Designing a nanobody against a DOMON-like domain-containing protein from Sphingomicrobium

An arginine stands out on the strand surface targeted here, its positive charge set among two alanines and a leucine. The protein that carries it is a DOMON-like domain-containing protein from Sphingomicrobium, and the binder is a nanobody. A binder has to cope with that charge and with the greasy patch around it, as well as with a neighbouring pair of strands that mixes serines with hydrophobic residues.

Target sequence: MPIALTAHPDHPTDAVRGISVDLRGDEEGVALAYHLDGDLDRIKLPEMGTLRREDRLWRSTCFEMFLRHGNVGYREYNFAPDGRWSAYRFGSYRHARSNLPNRCSIVTARVEDGYTLSARVMGQGLAGHDIGLSVIVEEQDGTKSFWAVKHPPGKADFHNEACFALSGDDY
Starting binder sequence: QVQLQESGGGLVQAGGSLRLSCAASGSIFGLNARTWYRQAPGKQREWVATMIGGWYLRYASSVEGRFTLSRDNAKNTVYLQMNSLKPEDTAVYYCNLQQQGDDYWGQGTQVTVSS

The two are predicted to dock like this:
């Protein structure tokens, strides 16, 4: 069953009708498929290019997974439509960021009912982890919407522990 | 680097079945997208079905429930099982592979469904 994301109410959009995520773990790592249903011409979805690690992907359309194991820090993976990705470990909430050694790959597709970005995070497991899934969508006019499984009260904040609403044992 | 070869097309009566194959030669990475498109004479190429990573499957609404994607990793081959064929399924079917930012196409195989 795909996981439905919810738009943050402070950032409404009529360009995106819905976002869902399919997620699974296997012996090679974590596989994700994000599906975006919307008016794709109104959304910044640059074409797939060369895979590479890059920072600050959140400045435009960005597909994300957060993982927490136990009570010490968390991981953030970011995937951009053009094949750029990042993988971080945080020692605490938004603090002590460092790069993870995990490699990521990305494939994108436009299908009849929307846009799909699929990613694989090599060497990452899901068992014992709390999971947050999120997407930042930037529209051609600069409007942004923020999508997550669960939002904390107040401002959009994907690093908030309340967002880690899924159990990796279920995937 | 990668070459794709479609096979399995032919002439079949409406209601019949065919299985298309797309064999890949060369290096295939773990995360890839295998897509079938089709193009009828005088029409735009139409997306049919996509398999990503061997597990994520999408189908065009016109073929869902009738067509099934599958793969054989040992042969680097993707299959499109086409059941309950209709005359409007007549087209040249093309397979596509996307991996690592690269895009590869086969030469196509003709499927003709007689009424």
């Amino acid at each position: 069953m795909p996981i439905a994301l919810t738009a943050h109410p402070d950032h409404p959009t009529d360009a995106v009708r819905g976002i869902s995520v399919d997620l699974r773990g296997d012996e090679e790592g974590v596989a994700l498929a994000y599906h975006l249903d919307g008016d794709l011409d109104r959304i910044k979805l640059p074409e797939m290019g060369t895979l590479r690690r890059e920072d600050r992907l959140w400045r435009s359309t960005c597909f994300e997974m957060f993982l927490r194991h136990g009570n010490v820090g968390y991981r953030e993976y970011n995937f951009a439509p053009d094949g750029r990705w990042s993988a971080y470990r945080f020692g605490s909430y938004r603090h002590a960021r460092s790069n993870l050694p995990n490699r990521c790959s990305i494939v994108t597709a436009r299908v009849e009912d929307g846009y799909t970005l699929s990613a694989r995070v090599m060497g990452q497991g899901l068992a014992g982890h709390d999971i947050g899934l999120s997407v930042i969508v930037e529209e051609q006019d600069g409007t942004k919407s923020f999508w997550a499984v669960k939002h904390p009260p107040g401002k959009a904040d994907f690093h908030n522990e309340a967002c880690f609403a899924l159990s990796g044992d279920d995937y | 680097q990668v070459q794709l070869q479609e096979s399995g097309g032919g002439l079949v009566q409406a209601g019949g079945s065919l299985r298309l194959s797309c064999a890949a030669s060369g290096s295939i990475f773990g995360l890839n997208a295998r897509t079938w498109y089709r193009q009828a004479p005088g029409k735009q190429r139409e997306w049919v079905a996509t398999m990503i990573g061997g597990w994520y499957l999408r189908y065009a609404s016109s073929v869902e429930g009738r067509f099934t994607l599958s793969r054989d990793n040992a042969k680097n081959t993707v299959y499109l099982q086409m059941n309950s064929l209709k005359p409007e399924d007549t087209a040249v079917y093309y397979c596509n592979l996307q991996q690592q930012g690269d895009d590869y196409w086969g030469q196509g195989t003709q499927v003709t469904v007689s009424s």

Residues are counted sequentially along each chain, so the binder's numbers do not follow an antibody scheme. The structures and the outcomes below are all computed, not measured, and whether any design really binds is unknown. Each candidate is made from the best design so far and replaces it only if predicted to be better.

In the starting model, the binder's Trp55, in CDR2, covers the target's Arg24 along with Asp22, Ala31, Leu32 and Ala33. The binder's Leu31, in CDR1, lies over the target's Ser105, Ile106, Val107, Ala119 and Arg120.

If you tried L31V in CDR1 of the binder, what outcome for binding would you anticipate?

Prediction: A large decline, so the starting design stays the best so far. Leu31 reaches five target residues, while Val31 keeps only Val107 and Arg120. The shorter side chain probably covers too little of this surface.

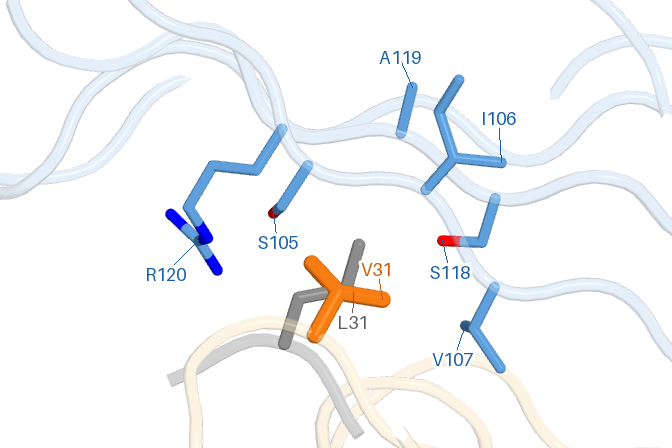
Close-up of L31V, with the old side chain in gray, the new one in orange and target residues including Ser105, Val107 and Arg120 in blue. These views use one predicted model apiece and draw its polar contacts as dashes; some don't hold up in repeat predictions, and the text doesn't count them.

Is binding gained or reduced with L31V, T50N and W55V together, the last two in CDR2?

Prediction: Reduced, and by a wide margin; the candidate is dropped. The model finds no placement it can trust, so the new contacts cannot be read. Before the edits, Trp55 covers the area around the target's Arg24, and the binder's Thr50 only grazes Val111. L31V is predicted to be harmful alone; what the other two edits add is unclear.

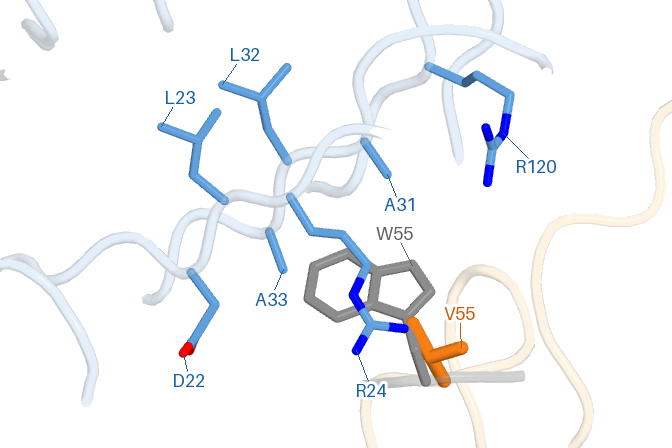
Close-up of W55V, laid onto the earlier design's pose, with target residues including Arg24, Leu32 and Ala33.

What happens to binding in the L31N variant, again in CDR1?

Prediction: It likely goes up, and L31N is carried forward. Leu31 only packs against the target, whereas the side chain of Asn31 hydrogen-bonds to both the side chains and the backbone of Ser105 and Ser118, and still touches Val107. A polar amide plausibly suits the two serines. Nearby, the binder's Ile52 trades Ser118 for Ala109 and Thr116, and Arg58 gains Val111.

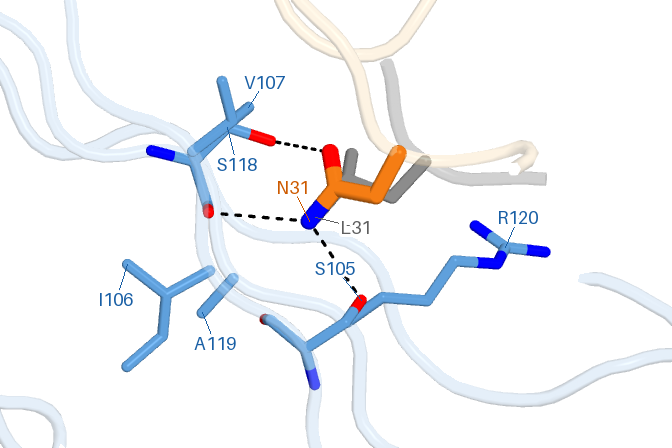
Close-up of L31N, with target residues including Ser105, Val107 and Ser118.

Should N31I, N32D and Y56F, two edits in CDR1 and one in CDR2, be avoided as a set?

Prediction: Yes, binding drops sharply, and the best design so far stands. The binder settles in a different pose. Ile31 has no lasting contact where Asn31 had its hydrogen bonds. Asp32 now bonds to Ser105 and meets Arg120 and Met122, where Asn32 only brushed Val107. Phe56 keeps Asp22 and Ala33, gains Ala31 and Leu32, and loses Thr116. The loss of polar contact at 31 may contribute, but the edits cannot be separated.

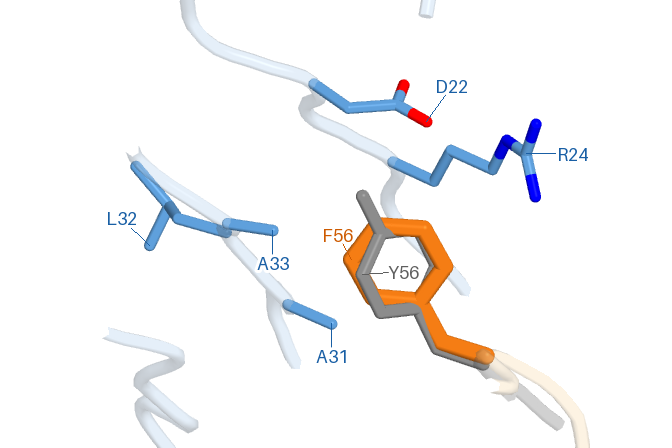
Close-up of Y56F, with the old binder laid onto the new pose and target residues including Asp22, Leu32 and Ala33.

If you tried N31Y in CDR1 with G53L and R58S in CDR2, what outcome for binding would you anticipate?

Prediction: A large decline; nothing is carried forward. Asn31 gives up its bonds to the serines, Gly53 its light touch on Val107 and Ser118, and Arg58 its packing on Val111. What replaces them is unknown, because the model reaches no reliable pose. The contacts cannot say which edit does the damage.

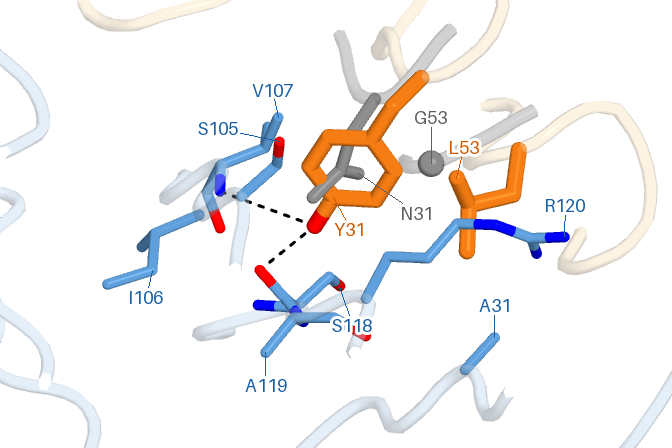
Close-up of N31Y and G53L, with target residues including Ser105, Ser118 and Arg120.

Is binding gained or reduced with R58L, a single edit in CDR2?

Prediction: Reduced, so Arg58 stays. Both Arg58 and Leu58 pack against the target's Val111, but the binder's Ser61 loses its side-chain hydrogen bond to Glu112. Leucine also removes a positive charge from a neighbourhood holding the acidic Glu112 and Asp113, which may be the cost.

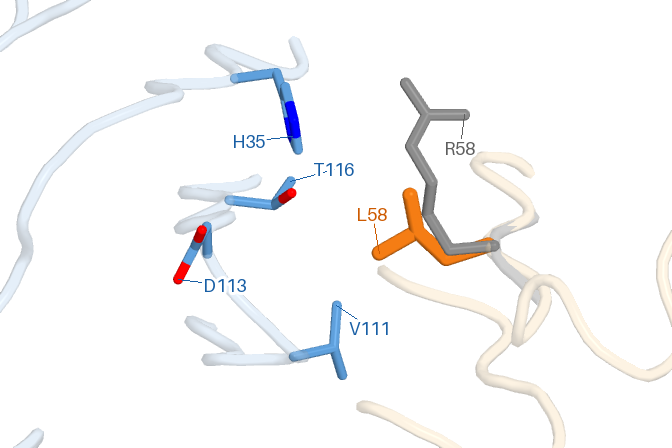
Close-up of R58L, with target residues including His35, Val111 and Asp113.

What happens to binding in the Q98K variant, in CDR3?

Prediction: It likely goes up, and Q98K joins the best design so far. The contacts hardly explain why. Gln98 and Lys98 both graze the target's Val107 and Thr108, and the one recorded gain lies elsewhere, where Ile52 packs against Ser118 again.

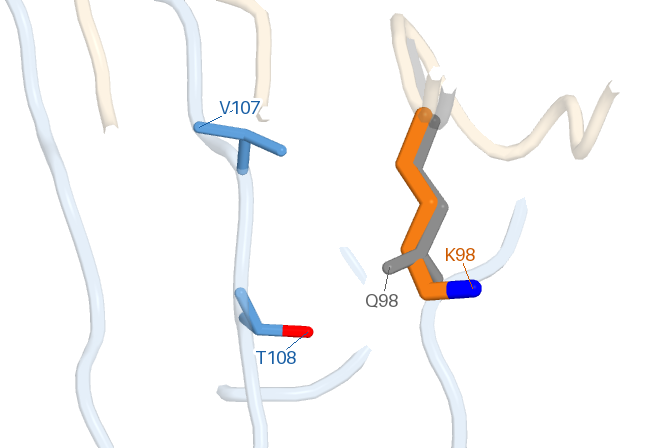
Close-up of Q98K, with the target's Val107 and Thr108.

Should W55D, in CDR2, be avoided?

Prediction: Not necessarily; it's neutral, and the best design so far keeps Trp55. The tryptophan's broad cover over Asp22, Arg24, Ala31, Leu32 and Ala33 gives way to a salt bridge between Asp55 and the target's Arg24. Opposite charges may make up for the lost packing. The backbone of the binder's Gly53 also gains a hydrogen bond to Arg120, while Gln100 loses Leu51.

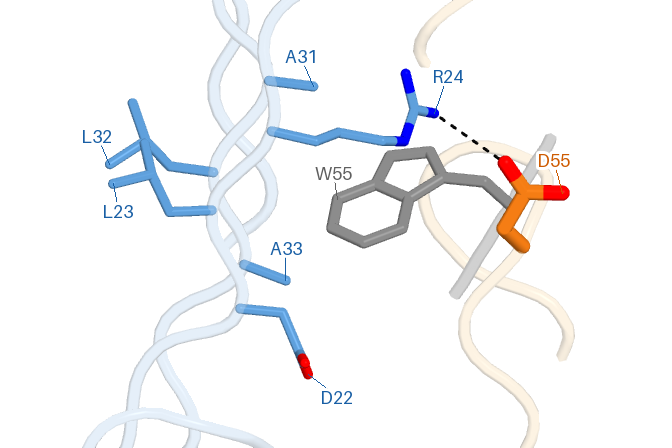
Close-up of W55D, with target residues including Asp22, Arg24 and Leu32.

If you tried G53I in CDR2, what outcome for binding would you anticipate?

Prediction: Essentially no change, so glycine is retained. Gly53 barely meets the target's Ser118; Ile53 packs against Arg120 instead. In exchange, Ile52 loses Ser118, and Trp55 loses Leu32 and Ala33. The larger side chain's gain seems to be offset by those losses.

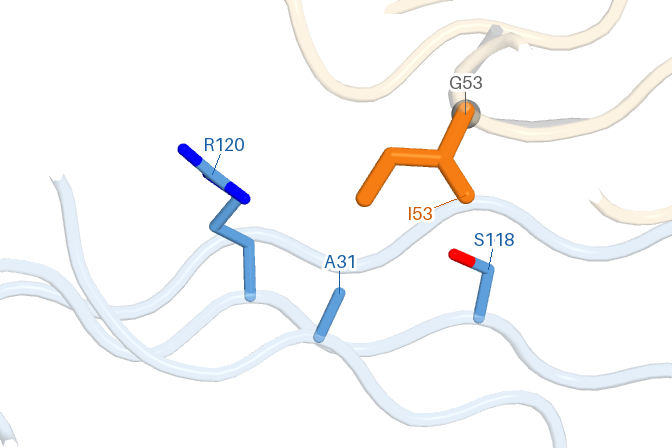
Close-up of G53I, with the target's Ala31, Ser118 and Arg120.

Is binding gained or reduced with N31F in CDR1?

Prediction: Reduced, and Asn31 remains. Phe31 spreads over Ser105, Ile106, Val107, Ser118, Ala119 and Arg120, far more surface than Asn31 covers, yet it forms none of the hydrogen bonds to the serines. The wider packing apparently does not repay that loss. Ile52 also gives up Thr116.

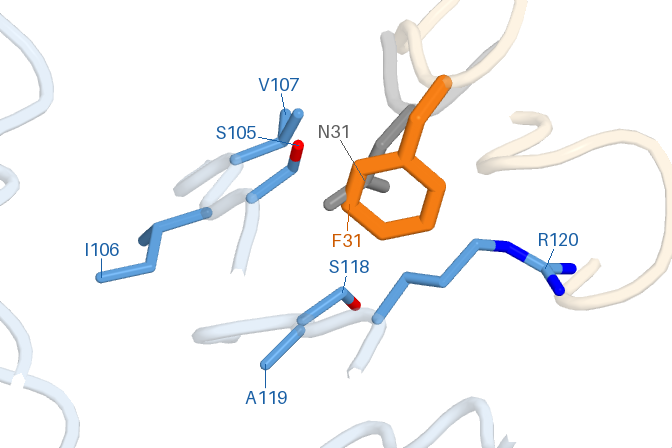
Close-up of N31F, with target residues including Ser105, Ser118 and Arg120.

What happens to binding in the R58S variant, now tested alone in CDR2?

Prediction: It likely goes down, so Arg58 is kept. In this comparison Arg58 hydrogen-bonds to the target's His35 and forms a salt bridge with Asp113. Ser58 only grazes Val111. The short, uncharged side chain cannot replace the salt bridge, which probably matters more than the contact Tyr56 gains with His35.

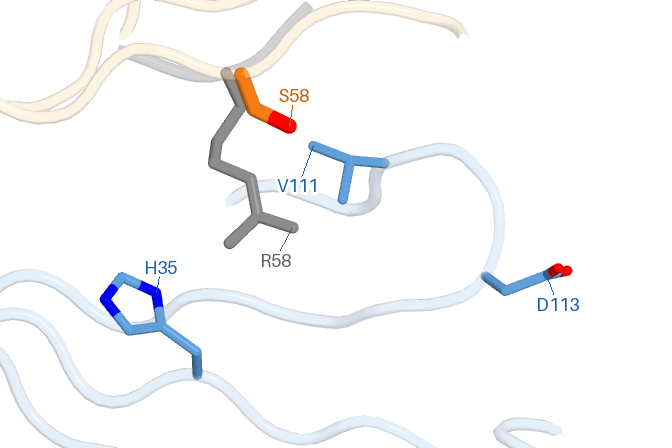
Close-up of R58S, with the target's His35, Val111 and Asp113.

Should G30S and N31L in CDR1, combined with G101A in CDR3, be avoided?

Prediction: Not necessarily; the set is neutral, and the best design so far is unchanged. Leu31 swaps the hydrogen bonds of Asn31 for packing on Ser105, Ile106, Val107, Ser118 and Ala119. Ala101 packs against Gly49, which Gly101 merely grazed, and residue 30 has no lasting contact either way. Added packing may balance the lost polar bonds, though no single edit can be credited.

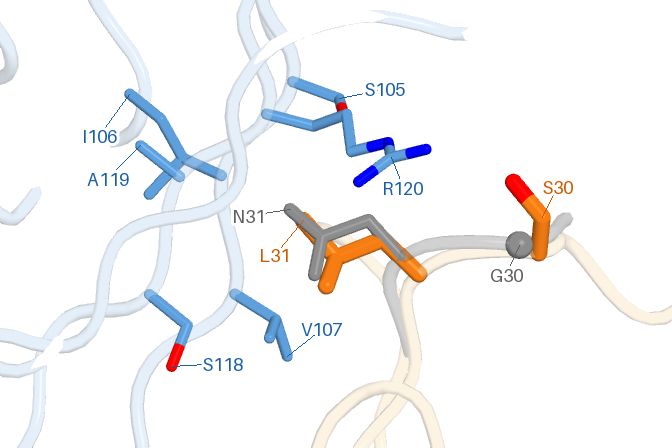
Close-up of N31L and G30S, with target residues including Ser105, Val107 and Ser118.

If you tried N31H in CDR1 with T50S and W55F in CDR2, what outcome for binding would you anticipate?

Prediction: An improvement, and all three edits are carried forward. His31 keeps hydrogen bonds to the side chains of Ser105 and Ser118, loses those to their backbone, and packs on both serines, Ile106, Val107, Ala119 and Arg120. Phe55 still covers Arg24, Ala31, Leu32 and Ala33 but leaves Asp22, and Ser50 touches the target as lightly as Thr50 did. An aromatic ring that is also polar may suit this mixed surface, but the edits were not tested apart.

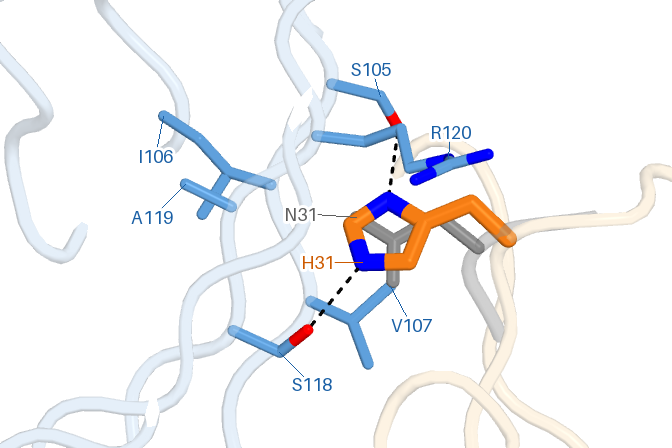
Close-up of N31H, with target residues including Ser105, Ser118 and Arg120.

Is binding gained or reduced with N32D in CDR1 plus I52Y and Y56R in CDR2?

Prediction: Reduced, heavily, and the set is discarded. Arg56 leaves Asp22, His35 and Thr116 for Pro2 and Ser20, bonding to the latter, and keeps Ala33. Tyr52 holds Thr116, swaps Ala109 for Val111 and bonds to Asp113. Asp32 has no lasting contact. Meanwhile Arg58 loses Val111 and Ser61 loses its side-chain bond to Glu112. New polar bonds evidently do not offset the disruption, whose source is not isolated.

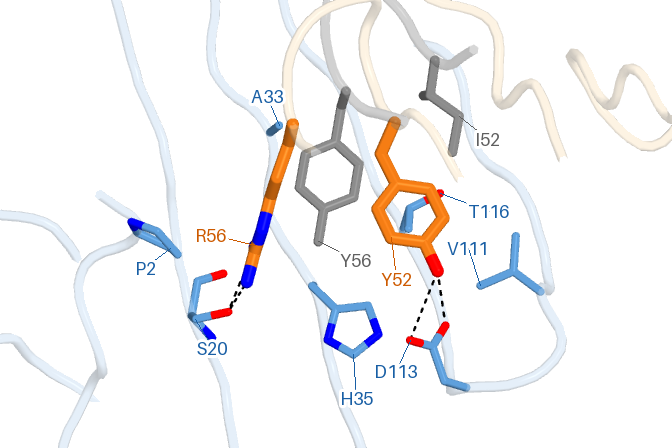
Close-up of Y56R and I52Y, with target residues including Ser20, Asp113 and Thr116.

What happens to binding in the variant with H31D in CDR1, F55L in CDR2 and Q100N in CDR3?

Prediction: It likely goes down, so none of the three is kept. Asp31 reaches only Ser105, where His31 met six residues. Leu55 merely grazes Arg24, Ala31 and Arg120, whereas Phe55 packed firmly. Asn100 does gain contact with the target's Thr50 and the backbone of Leu51. Two smaller, non-aromatic side chains probably cover too little, though their shares are unknown.

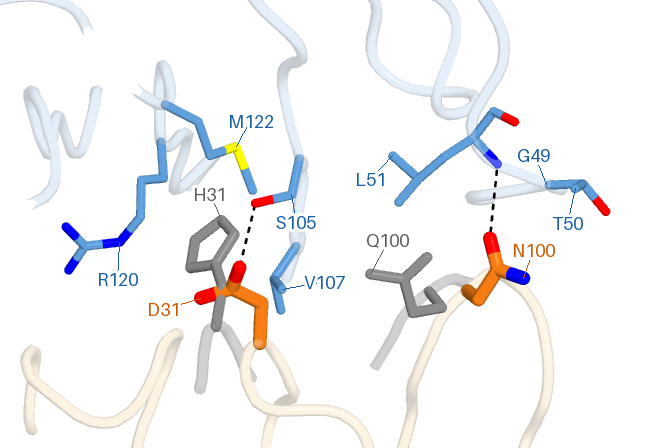
Close-up of H31D and Q100N, with target residues including Thr50, Leu51 and Ser105.

Should G53P, in CDR2, be avoided?

Prediction: Yes, binding drops sharply, and Gly53 stays. Glycine grazed Ser118; Pro53 has no lasting contact. Ile52 loses Ala109 and Tyr56 loses Asp22, although the backbone of Gly54 gains a bond to Arg24. Proline's rigidity may disturb the loop that holds these neighbours.

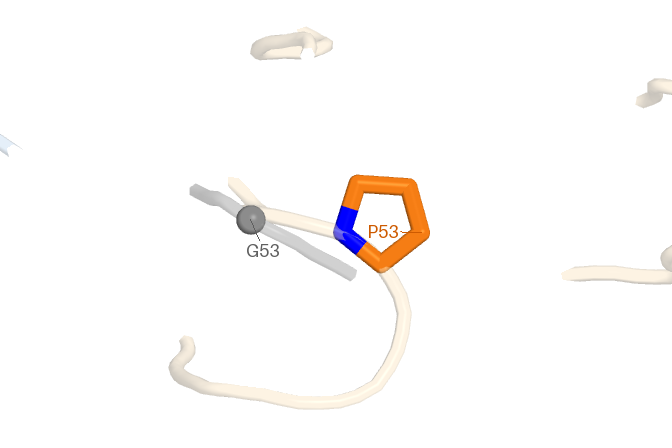
Close-up of G53P, with the old binder laid onto the new pose and no target residue close enough to be drawn.

If you tried H31Y and N32D in CDR1 with G53Q in CDR2, what outcome for binding would you anticipate?

Prediction: A large decline; the best design so far is unchanged. Tyr31 bonds to Glu28 and packs on Ser105, Arg120 and Met122, losing Ser118. Gln53 gains a good deal, including hydrogen bonds to Ser118, Ala119 and Arg120, while Asp32 grazes Val107 as Asn32 did. Ile52 loses Ala109, and Arg58 trades Val111 for His35. The contacts do not clearly explain so large a drop.

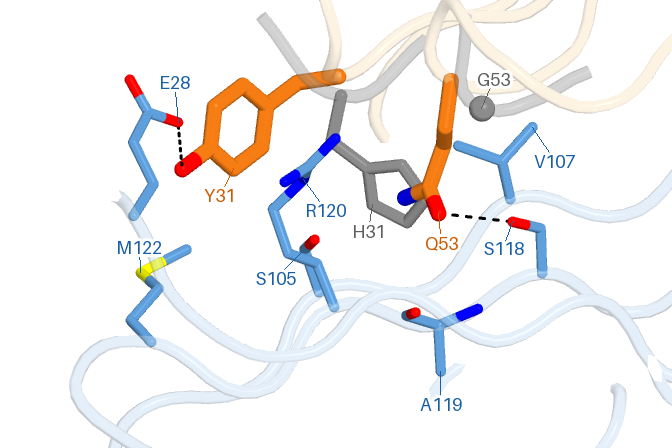
Close-up of H31Y and G53Q, with target residues including Glu28, Ser118 and Arg120.

The overall best is therefore the candidate that added N31H, T50S and W55F to Q98K. It differs from the start by L31H, T50S, W55F and Q98K, and is predicted to bind far better.

Final binder sequence: QVQLQESGGGLVQAGGSLRLSCAASGSIFGHNARTWYRQAPGKQREWVASMIGGFYLRYASSVEGRFTLSRDNAKNTVYLQMNSLKPEDTAVYYCNLKQQGDDYWGQGTQVTVSS

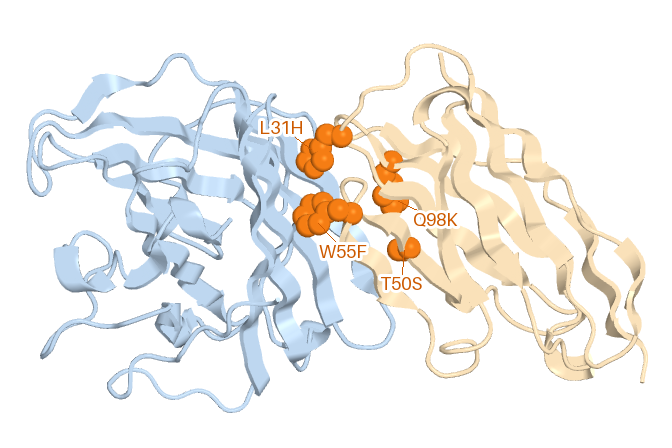
The whole final complex, with the target in pale blue, the binder in pale orange and the side chains that differ from the start as orange spheres.

What does this target want from a binder? At position 31, the predictions favor a side chain that can hydrogen-bond to Ser105 and Ser118: asparagine beats leucine alone, and histidine arrives in the best set. Valine and phenylalanine lose alone, though leucine holds level with asparagine in one combination, so polarity is not the whole story.

At position 55, they favor an aromatic ring over Ala31, Leu32 and Ala33 beside Arg24. Aspartate is a workable alternative through its salt bridge, while valine and leucine appear only in losing sets. Position 58 calls for arginine near His35, Val111 and Asp113, since leucine and serine each lose alone.

Position 53 is best left as glycine: isoleucine is tolerated, but proline is to be avoided. Tyr56 and Ile52 look worth keeping, though their replacements fail only in company. The same doubt covers N32D, which is present in three heavily losing sets but never tested alone. Lysine at 98 is favored for reasons the contacts do not show.